The target was restriction endonuclease subunit S from Mycoplasmopsis felis, or possibly one domain of it.

Target sequence: MNYELKDIQWGEYRIGDLFEKIKTNNIYKNVEPGDLPATTALLTNNQLGRYVNRKNATILKNVFSATANGTGRAFYQPFDFTVLQDSYAFKFKDKKINIKNIHPFIVCVLNTVYAKYDWGNKSGWEKVKMILLNYQQKIIK

Starting minibinder: RARARLVIYETYDELPSGRVRVTVTAYLRDPDGREVPIRRASVDIPAADLPRPPEDSRREVELD

The two are predicted to dock like this:
Amino acid sequence: MNYELKDIQWGEYRIGDLFEKIKTNNIYKNVEPGDLPATTALLTNNQLGRYVNRKNATILKNVFSATANGTGRAFYQPFDFTVLQDSYAFKFKDKKINIKNIHPFIVCVLNTVYAKYDWGNKSGWEKVKMILLNYQQKIIK
Amino acid sequence: RARARLVIYETYDELPSGRVRVTVTAYLRDPDGREVPIRRASVDIPAADLPRPPEDSRREVELD
């Protein structure tokens, strides 16, 4: 019996019912280089397109990130990172949800949602949070 | 070292409305090879919004 499966309700949810956007300091493209990975609109390298100075950066770990411009895509970030202005981070509202064993599934689901966003229909949080999904789970014995 | 594996299935059903129901199902595969479903979600989207042709897929992800 796995304790990680008992906390999730079954039913229809908006993305914004399950997740919240994380407030971060604004970091612009002309930021000084450094050792902190930073998300951009890049679709490769797990969205980590730059390495930036840590000064004034909001440092995040174990949360999701997404593109806000270009092709819509979501990622999971297991290590220290920050976001640049063309990306954002978000997490489950419920801190009791253990994402360690399910984040690949969550990313897959998110990217079904993000699939429709691109140049003409950007993937900002205010749009994504309104999308409905049906969410079900089964208790593992 | 790998212990458990997450198996993710992606399946597609065309709906009468012209939308596609994309269902993502996660299984946990135990050391004995049994796959037990643990999570499922679906989203109905217009076919034009799919990132690729709607082909069912299966992949494994190592946990740890």

All structures here were computed, as was the direction of every change in binding, and none was confirmed by experiment.

The first mutant combined R39→F, A41→K and D49→E. On binder strand 3, R39 lay against target I102, F105 and Q137 and hydrogen-bonded to Y135, while A41 touched target V109 and Y135. D49, in a loop, met target K116. With these mutations, binding was predicted to weaken sharply. No reliable pose emerged. A long, charged lysine in alanine's snug, nonpolar site was one plausible cause.

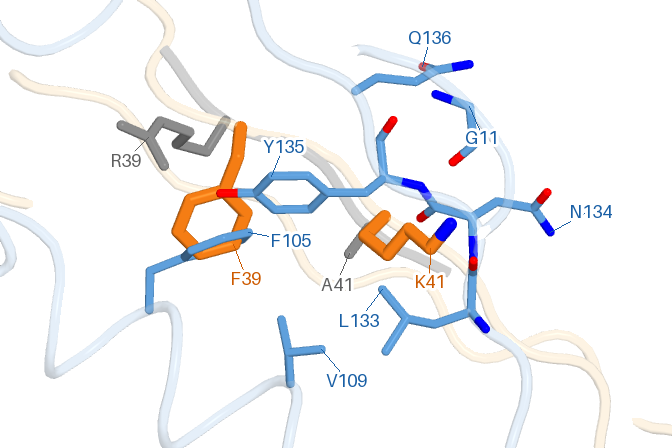
R39→F and A41→K laid onto the earlier pose near target F105, V109 and Y135, with old side chains gray, new ones orange and target residues blue. Here and below, any dashes link polar atoms that lie close in one sampled model; the discussion ignores those that don't recur across predictions.

Next came A26→Y, I38→K and S42→V. Binder A26, on strand 2, faced target F105, while I38 and S42 made backbone hydrogen bonds to target K138 and N134. Carrying these, the binder was severely impaired in predicted binding and could not be placed with confidence. Backbone pairing can survive many substitutions, so I suspected the tyrosine of crowding F105.

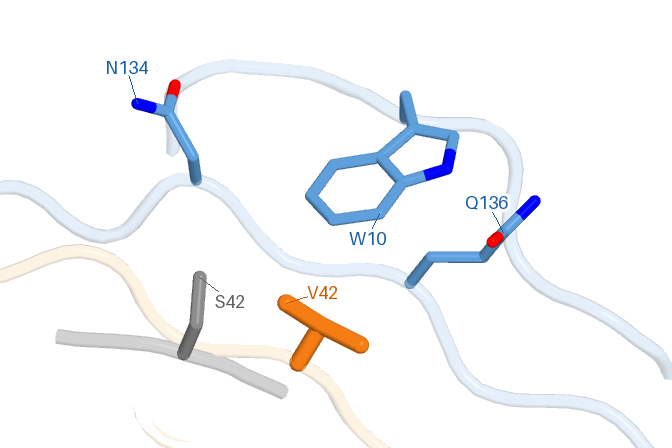
S42→V beside target W10, N134 and Q136.

I8→L, R39→P and P51→A altered binder contacts with target P104, F105 and C108 (from I8 on strand 1), the patch around I102 (from R39), and A115 (from loop residue P51). The computed consequence was a loss of binding. The pose was uncertain, but proline lacks an amide hydrogen and may have distorted the strand that paired with the target.

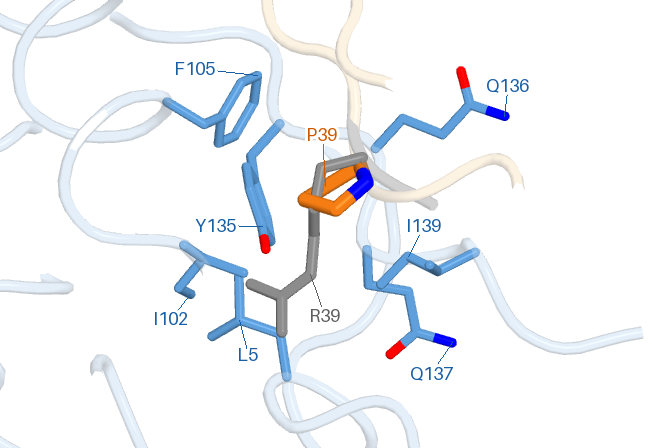
R39→P among target I102, F105, Y135 and Q137.

V24→W came with A41→S and D49→E. Binder V24, on strand 2, nestled against target F105, C108 and V109, while A41 shared V109 and D49 touched K116. In the models, this mutant bound far less favorably than the working design, still the starting sequence. It found no dependable pose, perhaps because tryptophan was too large to fit against the target helix.

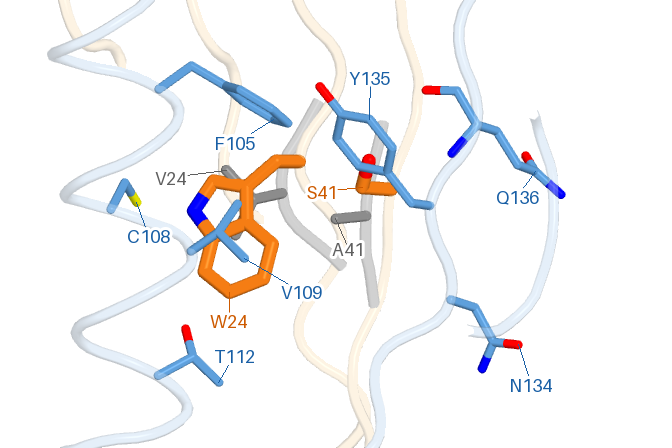
V24→W and A41→S laid onto the earlier pose near target F105, C108, V109 and Y135.

P51→R alone replaced the binder proline resting on target A115. With it, binding was expected to stay about the same. The arginine formed a salt bridge with target D118, and binder R39 gained packing on Y135, but V43 lost target T112. An exposed salt bridge often yields little, since water solvates both partners well. The mutation was not kept.

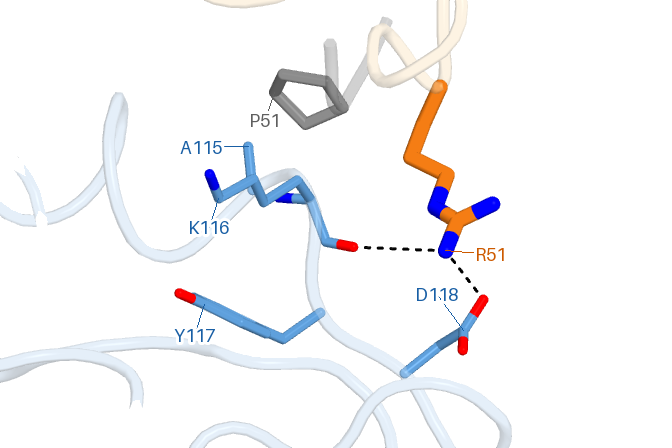
P51→R near target A115 and D118, with the old binder laid onto the new pose.

The next mutant carried V22→S, L28→W and R40→S. On binder strand 2, V22 touched target T112 and L28 had no steady partner; R40 paired its backbone with target Q136. This binder was impaired in predicted binding. S22 still met T112, W28 reached target M1, and S40 kept its backbone bond and added packing on Q136, while R39 lost Q137. Giving up valine's nonpolar surface and strand preference may have contributed.

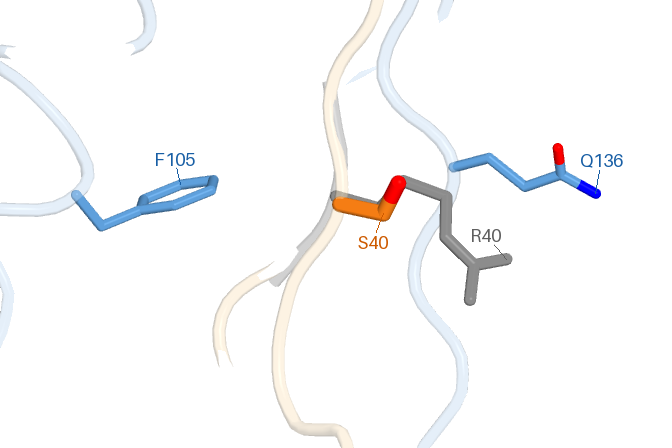
R40→S beside target F105 and Q136.

E10→K, A26→V and V36→N changed a binder glutamate that grazed target C108 and T112, the alanine facing F105, and a valine without a steady contact. The computed effect on complex formation was negligible. The new residues behaved much like the old, while binder R40 gained packing on Q136 and I8 lost F105. Position 26 apparently had room for modest growth, but nothing was carried forward.

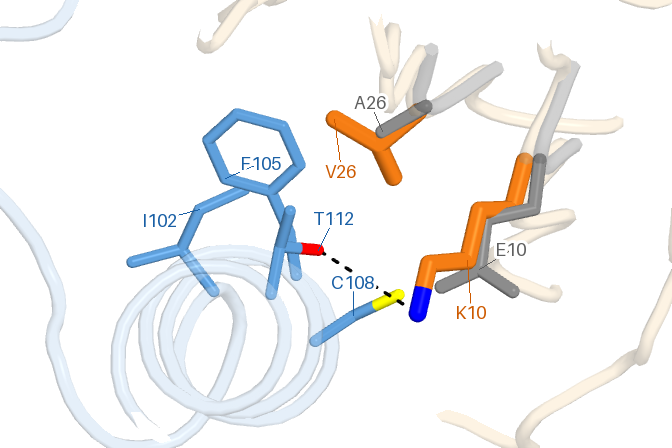
E10→K and A26→V near target F105, C108 and T112.

L6→S removed the binder strand 1 leucine that lay on target P104. In the modelled complex, it bound less favorably than the working design. Serine made no lasting contact, and binder R39 lost its hydrogen bond to Y135, although V43 gained target V113. This single mutation suggested that covering the proline ring with a sizeable nonpolar side chain mattered.

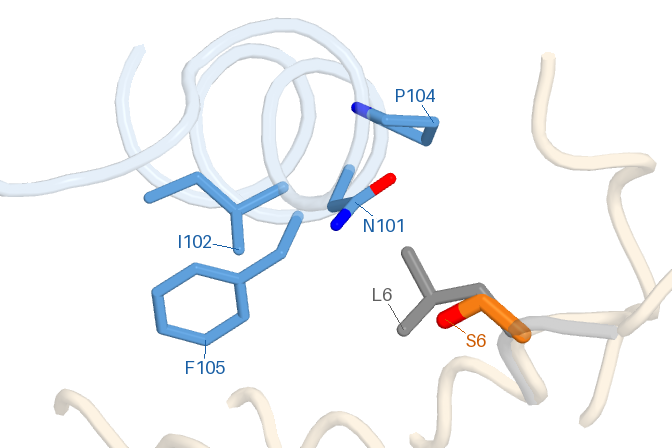
L6→S opposite target N101, I102, P104 and F105.

L63→F enlarged the binder loop residue touching target N101. With phenylalanine there, binding was predicted to weaken. The ring still touched N101, and the contacts offered no explanation for the loss.

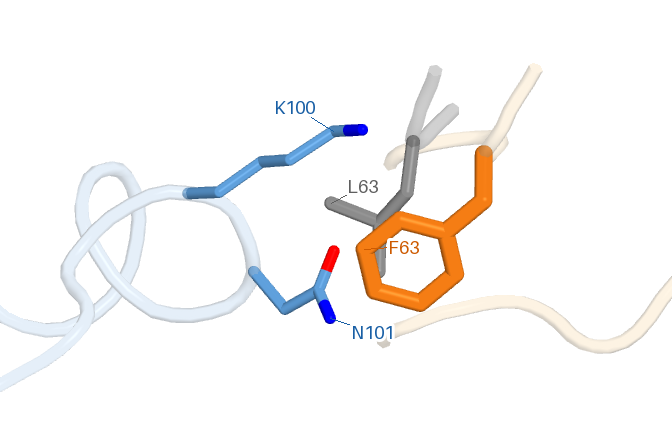
L63→F beside target K100 and N101.

L28→I, P37→H and R40→S followed. Binder L28 had no steady contact, P37 only brushed target K138, and R40 was backbone-paired with Q136. Carrying these, the binder was essentially unchanged in predicted binding, and they were not kept. I28 and H37 both reached target Y3, while R39 lost I102 and A41 lost Y135. S40 again preserved the backbone bond, making V22→S or L28→W the likelier source of the earlier loss.

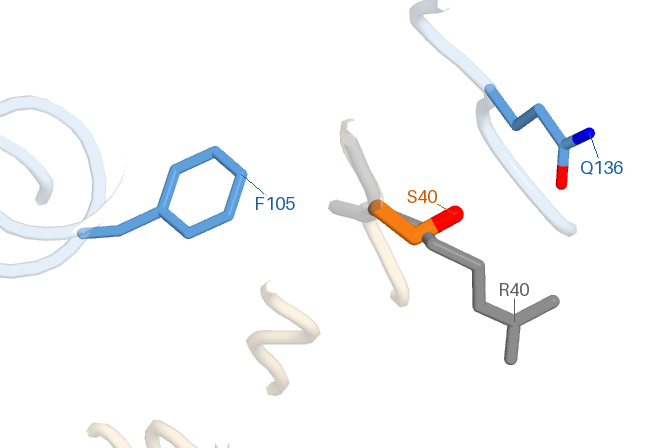
R40→S near target Q136 and F105.

L6→R, R40→V and L63→M changed the binder residues meeting target P104, Q136 and N101, respectively. The computed result was a large loss, with no trustworthy pose. Given the serine result at position 6, placing a charge over P104 seemed a likely contributor.

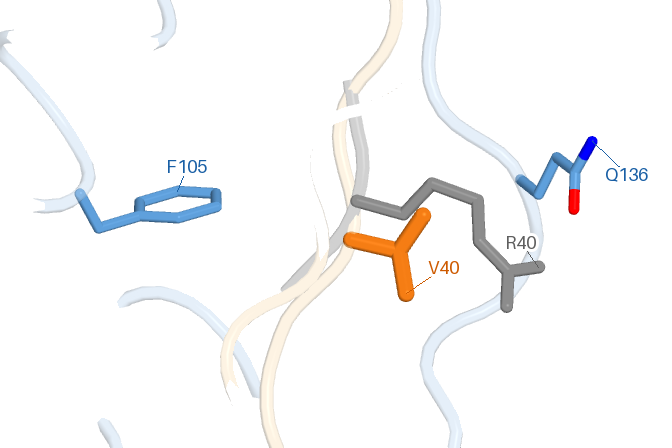
R40→V next to target F105 and Q136.

R39→L alone replaced the binder arginine that spanned target I102, F105 and Q137 and hydrogen-bonded to Y135. In the models, it bound more favorably and became the working design. Leucine kept the packing without the hydrogen bond. Binder L28 gained target Y3, while I8 lost C108 and A41 lost Y135. Leucine probably covered this largely hydrophobic patch without the cost of partly burying a charge.

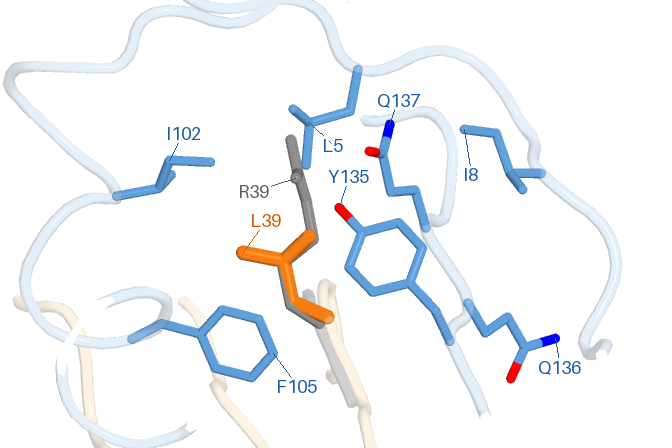
R39→L among target I102, F105, Y135 and Q137.

Onto that design went I8→V, P51→R and V61→Y. Binder I8 now touched target P104 and F105, P51 touched A115, and V61, on strand 4, touched P104. With these mutations, binding was predicted to strengthen, and all were carried forward. V8 retained F105, Y61 lay on P104, and binder L6 and E10 gained I102 and C108, respectively. R51 packed on A115 and hydrogen-bonded to the backbone of target G72, Y114, A115 and Y117. Arginine suits such clustered carbonyls, but P51→R had been neutral alone, so any benefit from it probably depended on context.

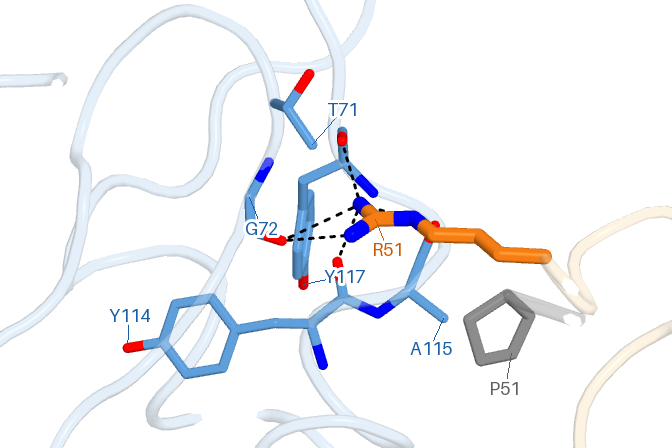
P51→R near target G72, Y114, A115 and Y117.

E10→Y, I38→V and R40→N came next. Binder E10 touched target C108; I38 lay against Y3 and I140, and R40 against W10, both also pairing with the target backbone. This binder was greatly impaired in predicted binding, with no convincing pose. Tyrosine may have crowded the helix, or the shorter side chains may have weakened support for the strand pairing.

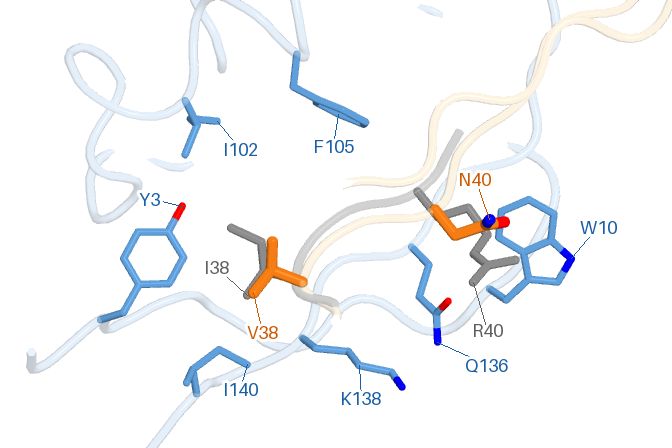
I38→V and R40→N laid onto the earlier pose near target Y3, W10, Q136 and I140.

P37→Q, I38→R and Y61→I replaced the binder proline skimming target K138, the isoleucine against Y3 and I140, and the tyrosine on P104. The computed consequence was a gain, giving a new working design. Q37 packed on target Q137 and I139, R38 kept I140 and the K138 backbone bond, and I61 stayed on P104. Binder V36 added a backbone bond to I140 and L28 moved from Y3 to N101, while V8 and E10 lost their packing. Removing proline may have let the strand pairing extend, though no mutant tested that alone.

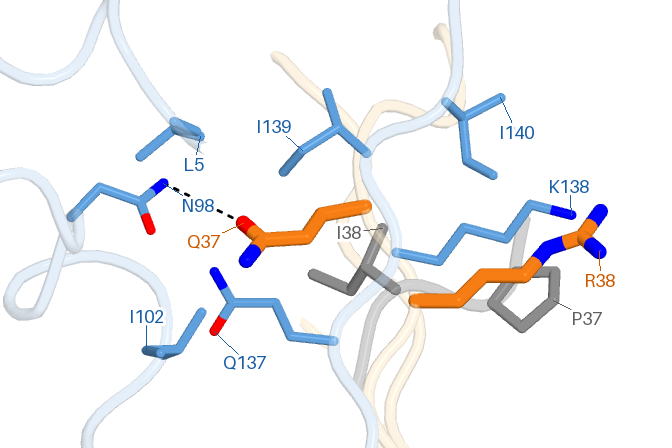
I38→R and P37→Q along target Q137, K138, I139 and I140.

The following mutant carried E35→A, R38→A and R59→E. Binder E35 grazed target I140, R38 packed on it while pairing with K138, and R59 brushed P104 and C108. In the modelled complex, it bound far less favorably than the working design. A38 kept the backbone bond but lost I140, E59 made no steady contact, and V43 lost target V113. Gains elsewhere, including binder L6 on F105, evidently did not compensate. Uncovering I140 may have mattered, but hardly explained so large a drop.

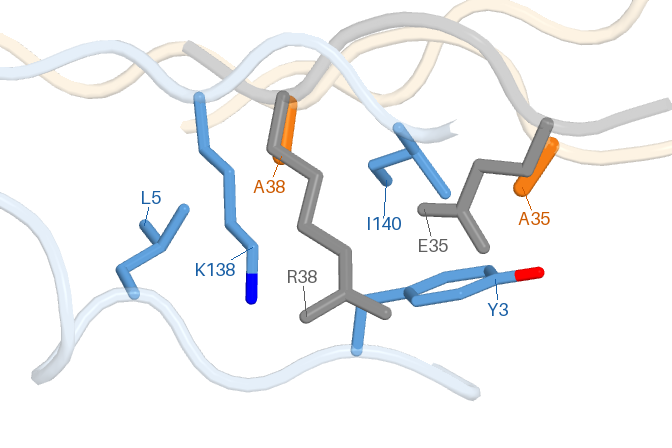
R38→A and E35→A near target K138 and I140.

L6→V, E10→L and A41→I changed binder residues that covered target I102 and P104, skimmed C108 and T112, and touched V109, respectively. With these, binding was expected to weaken greatly. The pose shifted: V6 moved to target N101, L10 had no steady contact, and I41 met V109, L133 and Y135. Despite some new contacts, binder V22, V24 and A26 lost T112, C108 and F105, respectively. The bulkier isoleucine may have levered the sheet off the helix.

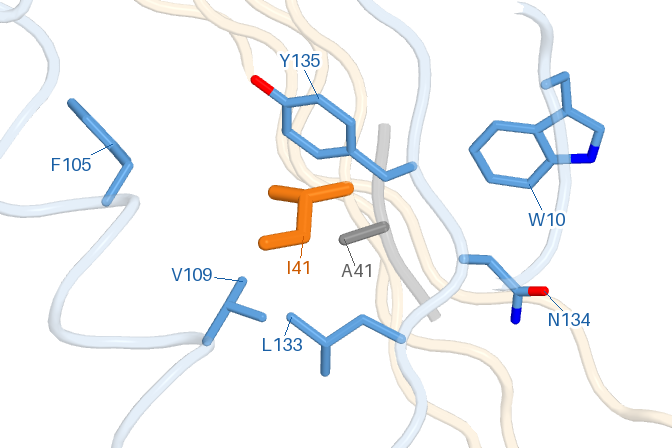
A41→I among target V109, L133 and Y135.

T25→Y, L39→T and L63→V altered a binder threonine at the fringe of target F105, the leucine on I102, F105 and Q137, and the leucine on N101. Carrying them, the binder was severely impaired in predicted binding and had no reliable pose. Threonine was probably too short and polar to replace L39, though the other mutations could have contributed.

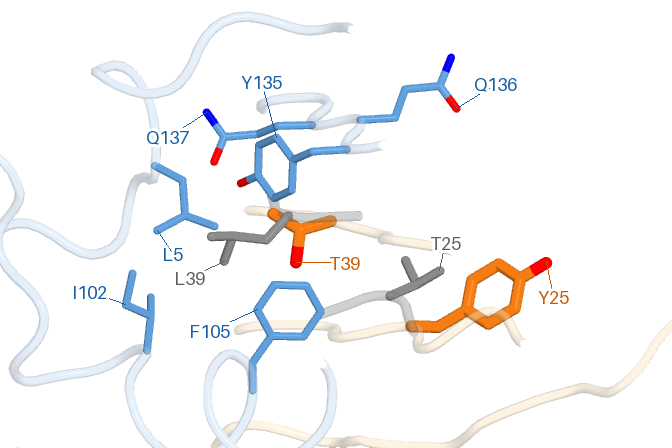
L39→T and T25→Y near target I102, F105 and Q137.

The best design overall carried I8→V, P37→Q, I38→R, R39→L, P51→R and V61→I. It had a confidently modelled interface and was predicted to bind far better than the start.

Final sequence: RARARLVVYETYDELPSGRVRVTVTAYLRDPDGREVQRLRASVDIPAADLRRPPEDSRREIELD

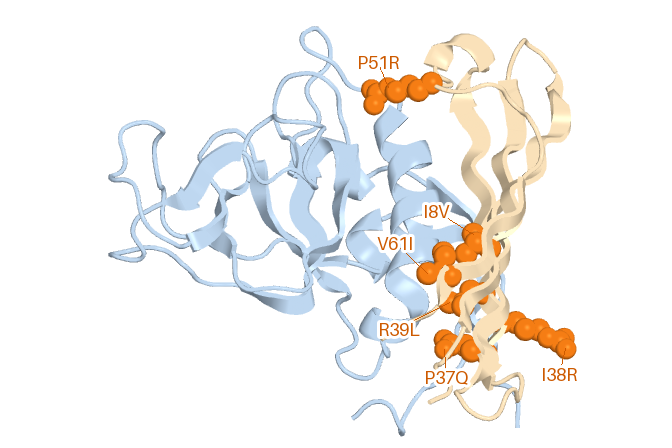
The final complex, with the target pale blue, the binder pale orange and side chains differing from the start as orange spheres.

The predictions favored a binder that paired strand 3 with the target backbone, through binder positions 36, 38, 40 and 42, and laid fitted nonpolar side chains on the neighboring helix. The clearest evidence supported leucine at binder position 39, over target I102 and F105, and at position 6, over P104. Leucine also did better than phenylalanine at 63. Compact residues at binder 22, 24, 26, 41 and 43 covered the helix from F105 to V113, with isoleucine at 61 on P104. Glutamine at 37, arginine at 38 against target I140, and arginine at 51 against the backbone around A115 were favored only in combinations.

The models argued against a polar residue at binder position 6 and, less directly, against proline within strand 3, large aromatics at 24 or 26, and replacing A41. Those last warnings all came from mutants with several changes.